# Side-chain replacements in an antibody against a Trichoderma CFEM protein

The target was a CFEM domain-containing protein from Trichoderma: MKSFVSTLYITLLTTSVLTVTALDAQTCFEVCSKPAIEEQCPSAAVECTCKNEEFISLLYMCIQRTCQESLNEAEAIHTNMCE

The starting antibody Fv, numbered sequentially along each chain, was: VH: DVQLQESGPSLVKPSQTLSLTCSVTGDVGKINYWSWIRKFPGNRLEYMGYVDNDDFAFYNPSLKSRISITRDTSKNQYYLDLNSVTTEDTATYYCANDNRFYWGQGTLVTVSA VL: DIVLTQSPATLSVTPGNSVSLSCRASQSVGKFLHWYQQKSHESPRLLIKFATTLESGIPSRFSGSGSGTDFTLSINSVETEDFGMYFCQQTKLMPSTFGGGTKLEIK

Computed backbone of the complex, before any changes:
Amino acid sequence: MKSFVSTLYITLLTTSVLTVTALDAQTCFEVCSKPAIEEQCPSAAVECTCKNEEFISLLYMCIQRTCQESLNEAEAIHTNMCE
Amino acid sequence: DVQLQESGPSLVKPSQTLSLTCSVTGDVGKINYWSWIRKFPGNRLEYMGYVDNDDFAFYNPSLKSRISITRDTSKNQYYLDLNSVTTEDTATYYCANDNRFYWGQGTLVTVSA
Amino acid sequence: DIVLTQSPATLSVTPGNSVSLSCRASQSVGKFLHWYQQKSHESPRLLIKFATTLESGIPSRFSGSGSGTDFTLSINSVETEDFGMYFCQQTKLMPSTFGGGTKLEIK
Repeated sequence: MKSFVSTLYITLLTTSVLTVTALDAQTCFEVCSKPAIEEQCPSAAVECTCKNEEFISLLYMCIQRTCQESLNEAEAIHTNMCE
Repeated sequence: DVQLQESGPSLVKPSQTLSLTCSVTGDVGKINYWSWIRKFPGNRLEYMGYVDNDDFAFYNPSLKSRISITRDTSKNQYYLDLNSVTTEDTATYYCANDNRFYWGQGTLVTVSA
Repeated sequence: DIVLTQSPATLSVTPGNSVSLSCRASQSVGKFLHWYQQKSHESPRLLIKFATTLESGIPSRFSGSGSGTDFTLSINSVETEDFGMYFCQQTKLMPSTFGGGTKLEIK
């Protein structure tokens, strides 16, 4: 079975004018944070995920790509985790 | 260190397709946003779009029907195709990596009859 | 698209003096604002990323401040090598956009 994220992303690209967001904000945050953690914060320590600018940049670029309708909510999940 | 280098024609005729290659050397990790950016005469910069490592592409709406950005991972290259060019597409074209802030040298492309 | 307005368009300064360059966004970009220097026929050189973070290898006389909509690049004690174009870039929303630039020139 293909990755849920990859399948939805392809569908969104082909219908960019009438985009239907298939991912809610929490799911999108989780999908985007995992690869950013592996790349920039491998320990997943809160100090890294809240303060490392390269991690935050990768996370928010993925959120902007993946969560068009839930962008503000997905970003808020990150900021709320870090206070 | 990572290096990006543009290659392609310096002169293209109106109505043709402008095709450029960005060659990437060095270790860039797993997450990358490979972009094209151009600078017009008069110093105005325009972000054209990107392709990422999942082959998802974003295109600036100002160019959407004319632009394609693609990659060939076996060659560590990515490409710009800009269709139906006019003299207004004369610019210096840069390839770049958005999330790592790398830029190529830039290549001047002139569109002229 | 988010419009970035840089001011002044041209700034003349005697080497040794300090300057500030402004970039204002038409809507909030948070800290996703970056500063570049570009000299004639060269690629842009990143100076400051994420509004305030000095890029490795950039002299400490460069600094950035601001968030949201109002951003400043400061250069303490300008040196002759600092003359050239400066522009800002926002990466909060696609398409990414750039300011029109400030030319820093010798007085």

All structures and binding outcomes below came from computer prediction rather than measurement.

## Heavy Phe56Tyr/Asp98Thr

The first mutant changed two heavy-chain residues. Phe56, in CDR-H2, lay against the target's Arg65, and Asp98, in CDR-H3, only grazed the target's Met61. For predicted binding, the pair was beneficial, and this mutant became the working design.

Tyr56 kept the contact with Arg65, while Thr98 made no consistent contact with the target. Removing a charge near a greasy methionine may have helped, but the contacts did not show which replacement mattered.

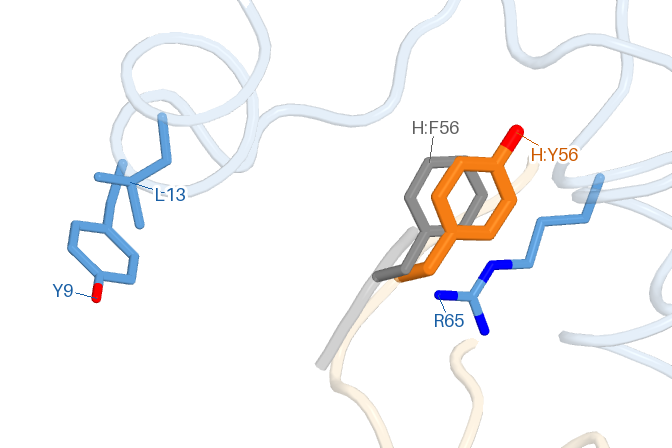
Heavy Phe56Tyr with the target's Tyr9, Leu13 and Arg65; close-ups show the old side chain in gray, the new one in orange and target residues in blue. Each close-up shows one of several predicted models, with close polar atoms joined by dashes; only those that persist from model to model count as bonds in the text.

## Heavy Tyr33Asp

Heavy Tyr33, in CDR-H1, rested on the target's Met61. The thing to know about replacing it with aspartate is that it greatly weakened the predicted interaction.

The mutant could not be placed reliably on the target, so there were no new contacts to read. An aromatic ring offers methionine a broad, largely nonpolar surface, which a short carboxylate probably could not supply.

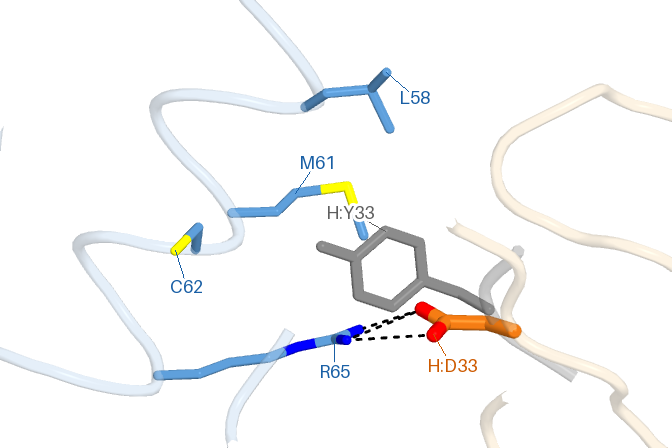
Heavy Tyr33Asp with the target's Leu58, Met61, Cys62 and Arg65.

## Heavy Lys30Arg/light Lys92Phe

Heavy Lys30, in CDR-H1, hydrogen-bonded through its backbone to the target's Glu39. Light Lys92, in CDR-L3, made a backbone hydrogen bond to the target's Gln64 and a salt bridge to its Glu75. The variant with arginine and phenylalanine at these positions was predicted to engage the target less strongly than the working design did.

Arg30 kept the backbone bond, formed salt bridges with the target's Glu38 and Glu39, and hydrogen-bonded to the Glu38 backbone. Phe92 kept the Gln64 bond but merely leaned on Glu75, and light Leu93 moved against Gln64. The lost charge pair at Glu75 may have outweighed these gains, though neither replacement was tested alone.

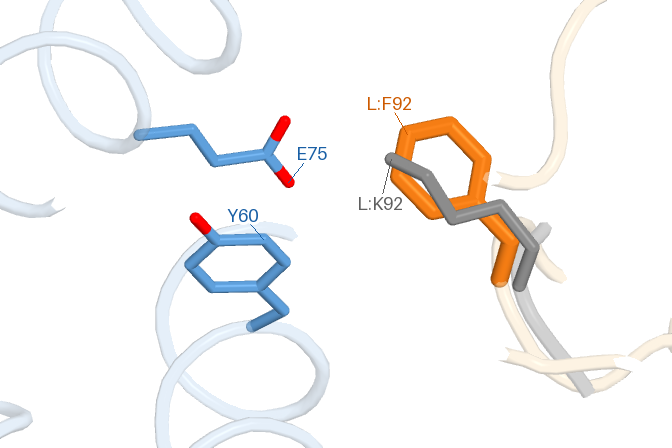
Light Lys92Phe with the target's Tyr60 and Glu75.

## Heavy Lys30Arg/Tyr56Asp

Here arginine again replaced heavy Lys30, whose backbone bonded to the target's Glu39, and aspartate replaced heavy Tyr56, which lay against the target's Arg65. The result was a looser predicted binder than the working design.

This time Arg30 made only the backbone bond, so its earlier salt bridges were not dependable. Asp56 had no lasting target contact, and heavy Asp54 lost its salt bridge to Arg65. With heavy Asp52 and Asp54 already serving that arginine, another acid may have crowded the loop with negative charge while removing a useful ring.

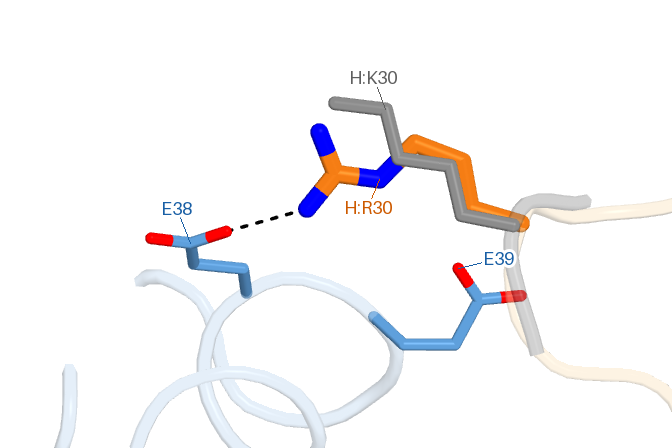
Heavy Lys30Arg with the target's Glu38 and Glu39.

## Light Gly30Lys

Light Gly30, in CDR-L1, had no regular contact with the target. For modelled binding, lysine here was beneficial. It joined heavy Tyr56 and Thr98 in the working design.

Lys30 reached the target's Tyr60. Lysine's long hydrocarbon stem can lie along an aromatic ring while its charged tip stays in water, so the gain plausibly came from covering surface that glycine could not reach.

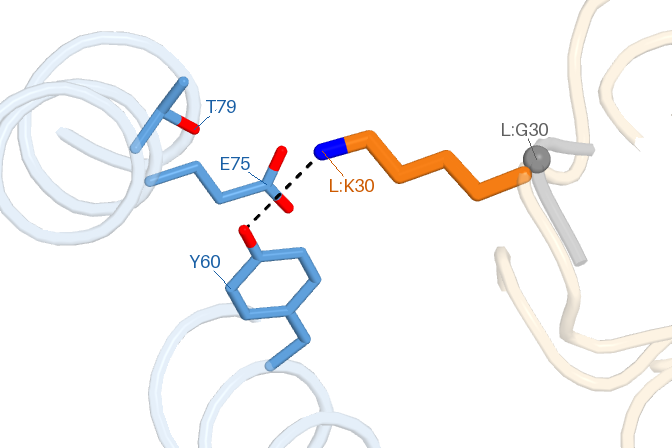
Light Gly30Lys with the target's Tyr60, Glu75 and Thr79.

## Heavy Gly29Arg/light Phe50His

Heavy Gly29, in CDR-H1, brushed the target's Glu39, while light Phe50, in CDR-L2, covered the target's Glu53, Glu54 and Ser57. Exchanging them for arginine and histidine severely weakened the predicted interaction.

No trustworthy bound arrangement emerged. Arginine may have distorted a loop that relied on glycine's flexibility, or the smaller, more polar histidine may have covered its patch poorly. This mutant could not separate the two possibilities.

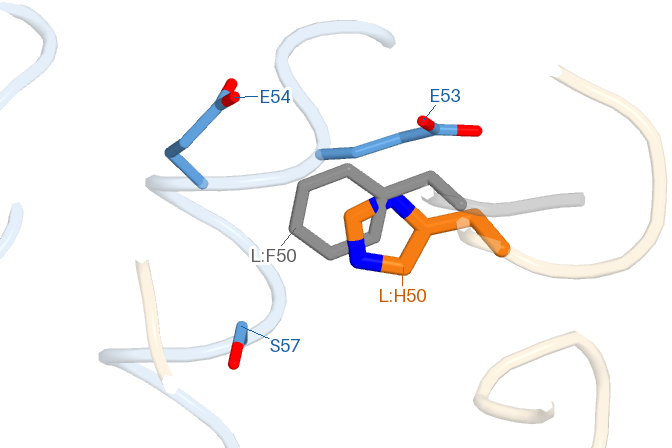
Light Phe50His with the target's Glu53, Glu54 and Ser57.

## Heavy Asp54Met/light Leu93Val

Heavy Asp54, in CDR-H2, formed a salt bridge with the target's Arg65, and light Leu93, in CDR-L3, skimmed the target's Gln64. The methionine and valine variant engaged the target less strongly in the prediction than the working design did.

Met54 found no stable partner, Val93 remained marginal, and light Met94 lost its contact with the target's Met61. Giving up a charge pair was the most obvious cost, although the valine could have contributed by shifting its loop.

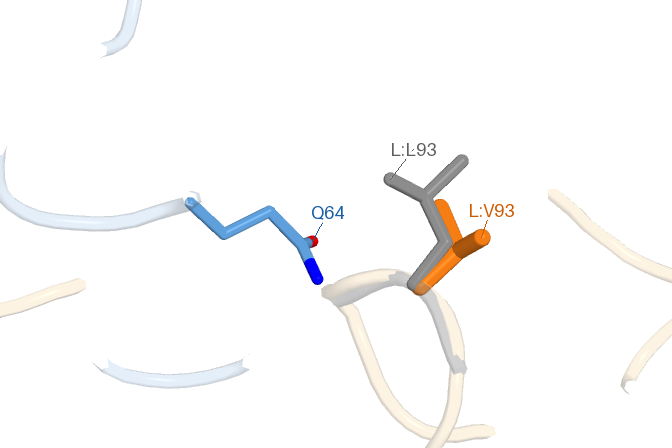
Light Leu93Val with the target's Gln64.

## Heavy Tyr56Phe

This mutant returned heavy Tyr56, the ring against the target's Arg65, to the original phenylalanine. It was predicted to be about as tight a binder as the working design, which kept its tyrosine.

Phe56 made the same contact, so the hydroxyl appeared dispensable. That hinted that heavy Asp98Thr had supplied the first mutant's gain, although this comparison was made with light Lys30 present.

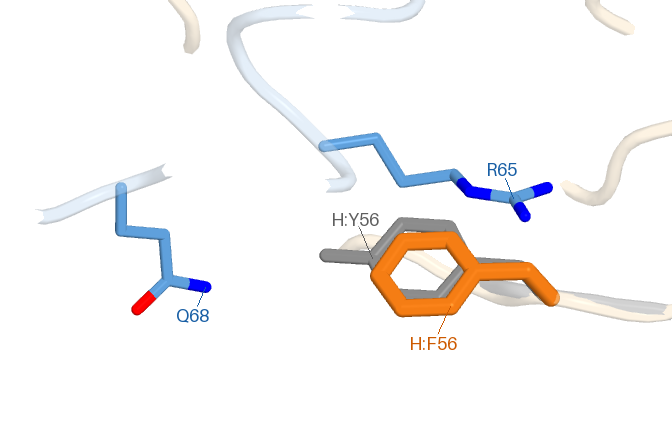
Heavy Tyr56Phe with the target's Arg65 and Gln68.

## Light Thr91Val

Light Thr91, in CDR-L3, made only glancing contact with the target's Met61. For computed binding, valine in its place was detrimental.

Val91 touched Met61 just as lightly, so the contacts did not explain the result. The two side chains are similar in shape, and threonine's polar hydroxyl may have had a role within the antibody.

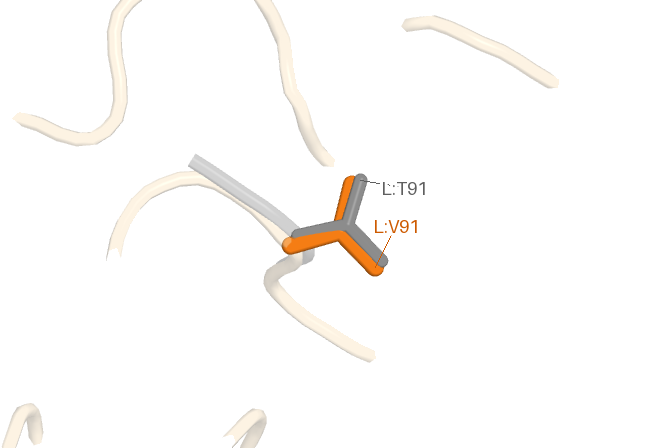
Light Thr91Val, with no target residue close enough to be drawn.

## Light Lys92Tyr/Met94Gln

In the working design, light Lys92 paired with the target's Glu75. Light Met94, also in CDR-L3, nestled against the target's Met61 and Gln64 and made a backbone hydrogen bond to the latter. Putting in tyrosine and glutamine, respectively, weakened the predicted interaction.

Tyr92 lay against Glu75, hydrogen-bonded to it and made a backbone bond to Gln64. Gln94 retained the Gln64 contacts but lost Met61. The new hydrogen bonds apparently did not make up for a salt bridge and a hydrophobic contact, though each replacement's share was unclear.

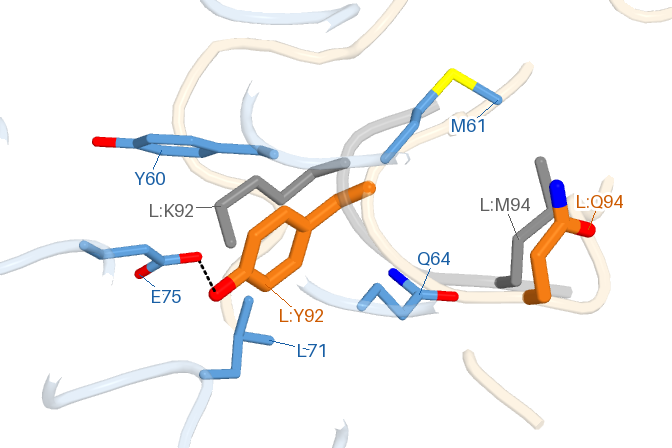
Light Lys92Tyr/Met94Gln with the target's Tyr60, Met61, Gln64, Leu71 and Glu75.

## Light Phe32Glu/Phe50Tyr

Light Phe32, in CDR-L1, spanned the target's Ile56, Ser57 and Tyr60, and light Phe50 covered the target's Glu53, Glu54 and Ser57. The glutamate and tyrosine variant was predicted to engage the target about as strongly as the working design did, and it was not carried forward.

Glu32 gave up Ile56 and Tyr60 but stayed against Ser57 and hydrogen-bonded to it. Tyr50 preserved the old ring's contacts, and light Lys31 settled against Glu53. Either the gains balanced the losses, or the lost contacts had been worth little.

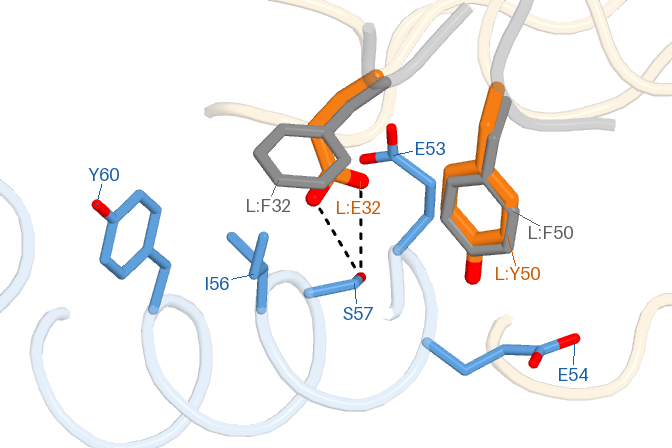
Light Phe32Glu/Phe50Tyr with the target's Glu53, Glu54, Ile56, Ser57 and Tyr60.

## Light Met94Leu

Next, leucine replaced light Met94, which touched the target's Met61 and Gln64. The resulting antibody was a looser predicted binder than the working design.

Leu94 kept both partners and the backbone bond to Gln64, leaving no missing contact to blame. Methionine's flexible, unbranched chain may simply have fitted better, which suggested that hydrophobicity alone was not enough here.

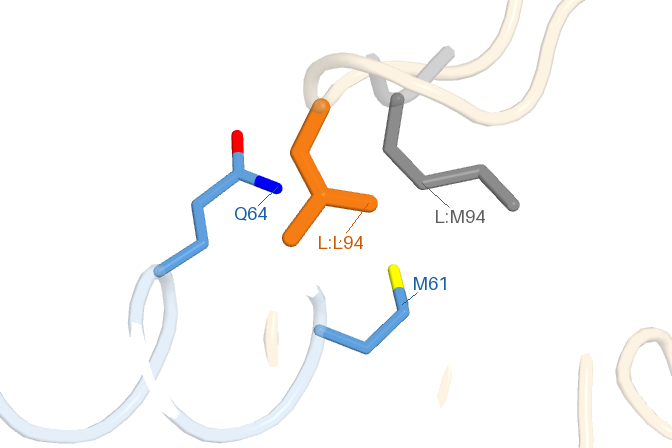
Light Met94Leu with the target's Met61 and Gln64.

## Heavy Ile31Leu/Tyr56Ile

Heavy Ile31, in CDR-H1, sat against the target's Pro35, Glu39 and Leu58, and heavy Tyr56 against the target's Arg65. For predicted binding, switching them to leucine and isoleucine was detrimental.

Both new residues kept the old partners, but heavy Asp54 lost its salt bridge to Arg65 and light Met94 lost the target's Met61. The same bridge had disappeared with aspartate at heavy 56, so a flat ring there may help hold the arginine in place. A cost from Leu31 could not be excluded.

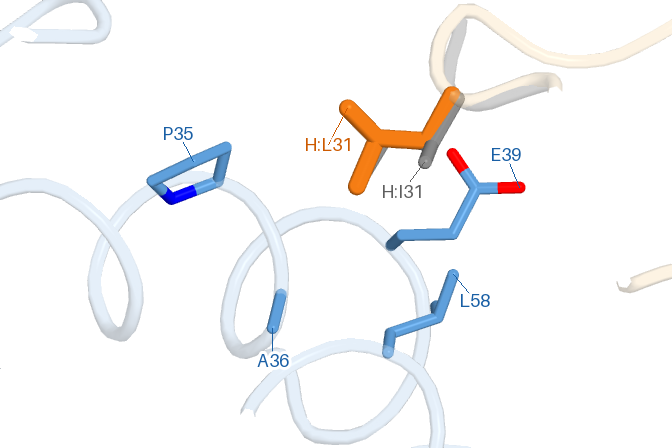
Heavy Ile31Leu with the target's Pro35, Ala36, Glu39 and Leu58, the old binder overlaid on the new pose.

## Heavy Gly29Ser

Heavy Gly29 made only a faint contact with the target's Glu39. Replacing it with serine greatly weakened the modelled interaction.

Ser29 was just as peripheral, but the contacts around it changed. Heavy Lys30 lost its backbone bond to Glu39, and heavy Ile31 left both Glu39 and the target's Pro35. Heavy Asn32 gained a contact with the target's Leu58, and heavy Arg100 a salt bridge to the target's Glu54. Glycine allows backbone shapes that other residues resist, and CDR-H1 probably needed one of them. That would also fit the earlier mutant with arginine here.

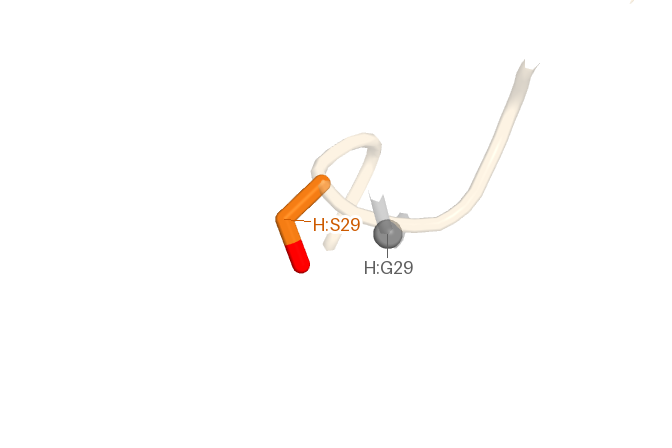
Heavy Gly29Ser, with the old binder overlaid on the new pose and no target residue near enough to be drawn.

## Light Phe32Leu/Thr91Asn

Light Phe32 touched the target's Ile56, Ser57 and Tyr60, while light Thr91 grazed the target's Met61. The leucine and asparagine variant was expected to engage the target about as strongly as the working design did, and the working design stayed unchanged.

Leu32 reached only Ser57, and Asn91 remained at the fringe of Met61. Heavy Tyr50 gained a contact with Met61, while heavy Lys30 lost its backbone bond to the target's Glu39. The tolerance of asparagine, unlike valine, fitted a preference for polarity at light 91.

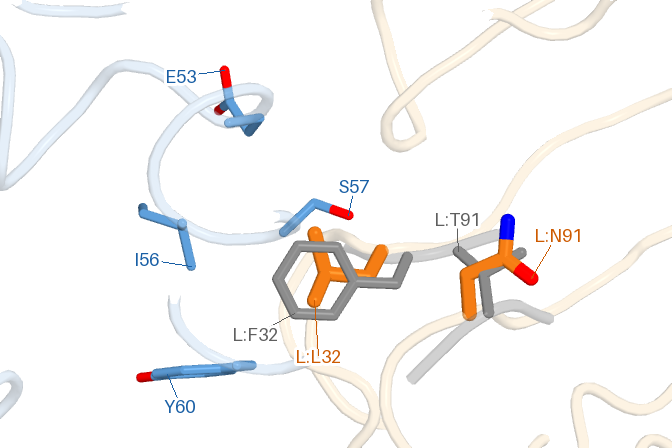
Light Phe32Leu/Thr91Asn with the target's Glu53, Ile56, Ser57 and Tyr60.

## Heavy Tyr56Phe/light Phe32Leu

This mutant put phenylalanine in place of heavy Tyr56, beside the target's Arg65, and leucine in place of light Phe32, beside the target's Ile56, Ser57 and Tyr60. It was about as tight a predicted binder as the working design, and neither replacement was kept.

Phe56 held on to Arg65, and Leu32 again touched only Ser57. Since heavy Tyr56Phe had been neutral alone, the light-chain ring's contacts with Ile56 and Tyr60 appeared to add little.

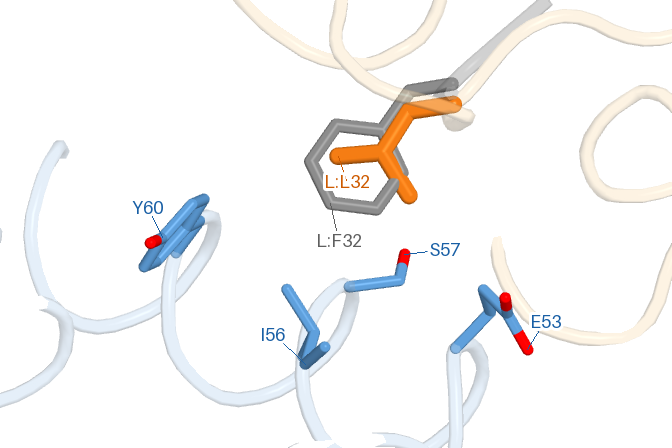
Light Phe32Leu with the target's Glu53, Ile56, Ser57 and Tyr60.

## Light Phe32Tyr

Tyrosine added a hydroxyl to light Phe32, the ring over the target's Ile56, Ser57 and Tyr60. For predicted binding, this was strongly detrimental.

Tyr32 kept Ser57 and Tyr60 but lost Ile56, and light Met94 lost the target's Met61. Losing Ile56 was an unlikely explanation, because the leucine and glutamate mutants had done so without harm. More plausibly, the longer, rigid side chain did not fit and nudged the light chain out of position.

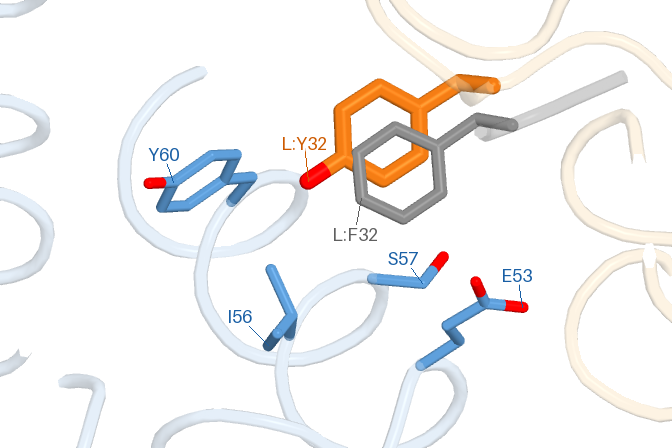
Light Phe32Tyr with the target's Glu53, Ile56, Ser57 and Tyr60.

## Heavy Tyr33Gly/light Leu93Tyr

Heavy Tyr33 rested on the target's Met61, and light Leu93 lightly touched the target's Gln64. Replacing them with glycine and tyrosine sharply weakened the predicted interaction.

The prediction settled on no reliable complex. Heavy Tyr33Asp had done the same by itself, making the missing ring the likelier cause, though the bulkier Tyr93 might have added to it.

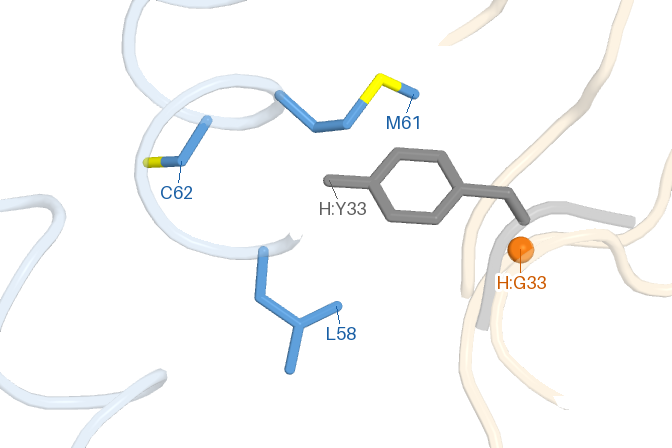
Heavy Tyr33Gly with the target's Leu58, Met61 and Cys62, the variant overlaid on the earlier design's pose.

## Heavy Phe56Tyr/Asp98Thr/light Gly30Lys

The best design overall carried these three replacements. It was predicted to bind far better than the starting antibody, with moderate confidence in the modelled interface.

Its sequence was: VH: DVQLQESGPSLVKPSQTLSLTCSVTGDVGKINYWSWIRKFPGNRLEYMGYVDNDDYAFYNPSLKSRISITRDTSKNQYYLDLNSVTTEDTATYYCANTNRFYWGQGTLVTVSA VL: DIVLTQSPATLSVTPGNSVSLSCRASQSVKKFLHWYQQKSHESPRLLIKFATTLESGIPSRFSGSGSGTDFTLSINSVETEDFGMYFCQQTKLMPSTFGGGTKLEIK

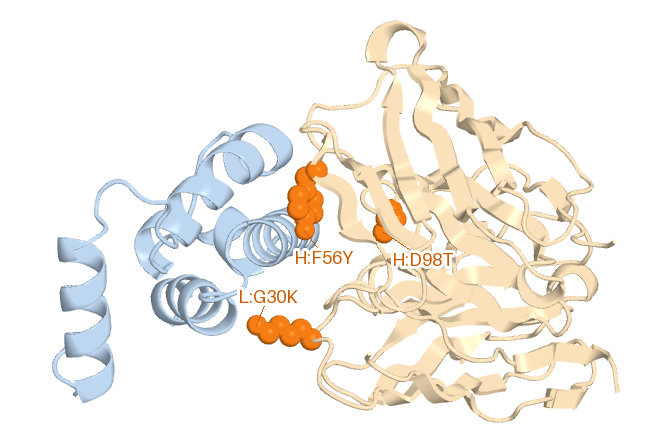
The final complex, with the target in pale blue, the antibody in pale orange and the side chains that differ from the start as orange spheres.

## What this target wants from a binder

The predictions favored hydrophobic cover for the middle of a helical site: heavy Tyr33 and light Met94 on the target's Met61, and heavy Ile31 on its Pro35 and Leu58. They also favored a long side chain, lysine, at light 30 to reach the target's Tyr60, and were comfortable with either phenylalanine or tyrosine at light 50 over the target's Ser57.

Around that core, the favored design matched charges. The target's Arg65 took heavy Asp52 and Asp54, backed by either aromatic ring tried at heavy 56. The target's Glu39, Glu53, Glu54 and Glu75 paired with heavy Arg100 and light Lys31, Lys49 and Lys92, respectively. Among these salt bridges, only those of Asp54 and Lys92 were probed by replacement, always alongside another change.

Away from the main contacts, the predictions favored glycine at heavy 29, a polar residue at light 91 and, tentatively, threonine over aspartate at heavy 98. They argued against removing the heavy 33 ring, giving up salt bridges, and assuming that similar side chains are interchangeable. Light 32 accepted leucine but not tyrosine, and light 94 preferred methionine to leucine even with the same partners in reach.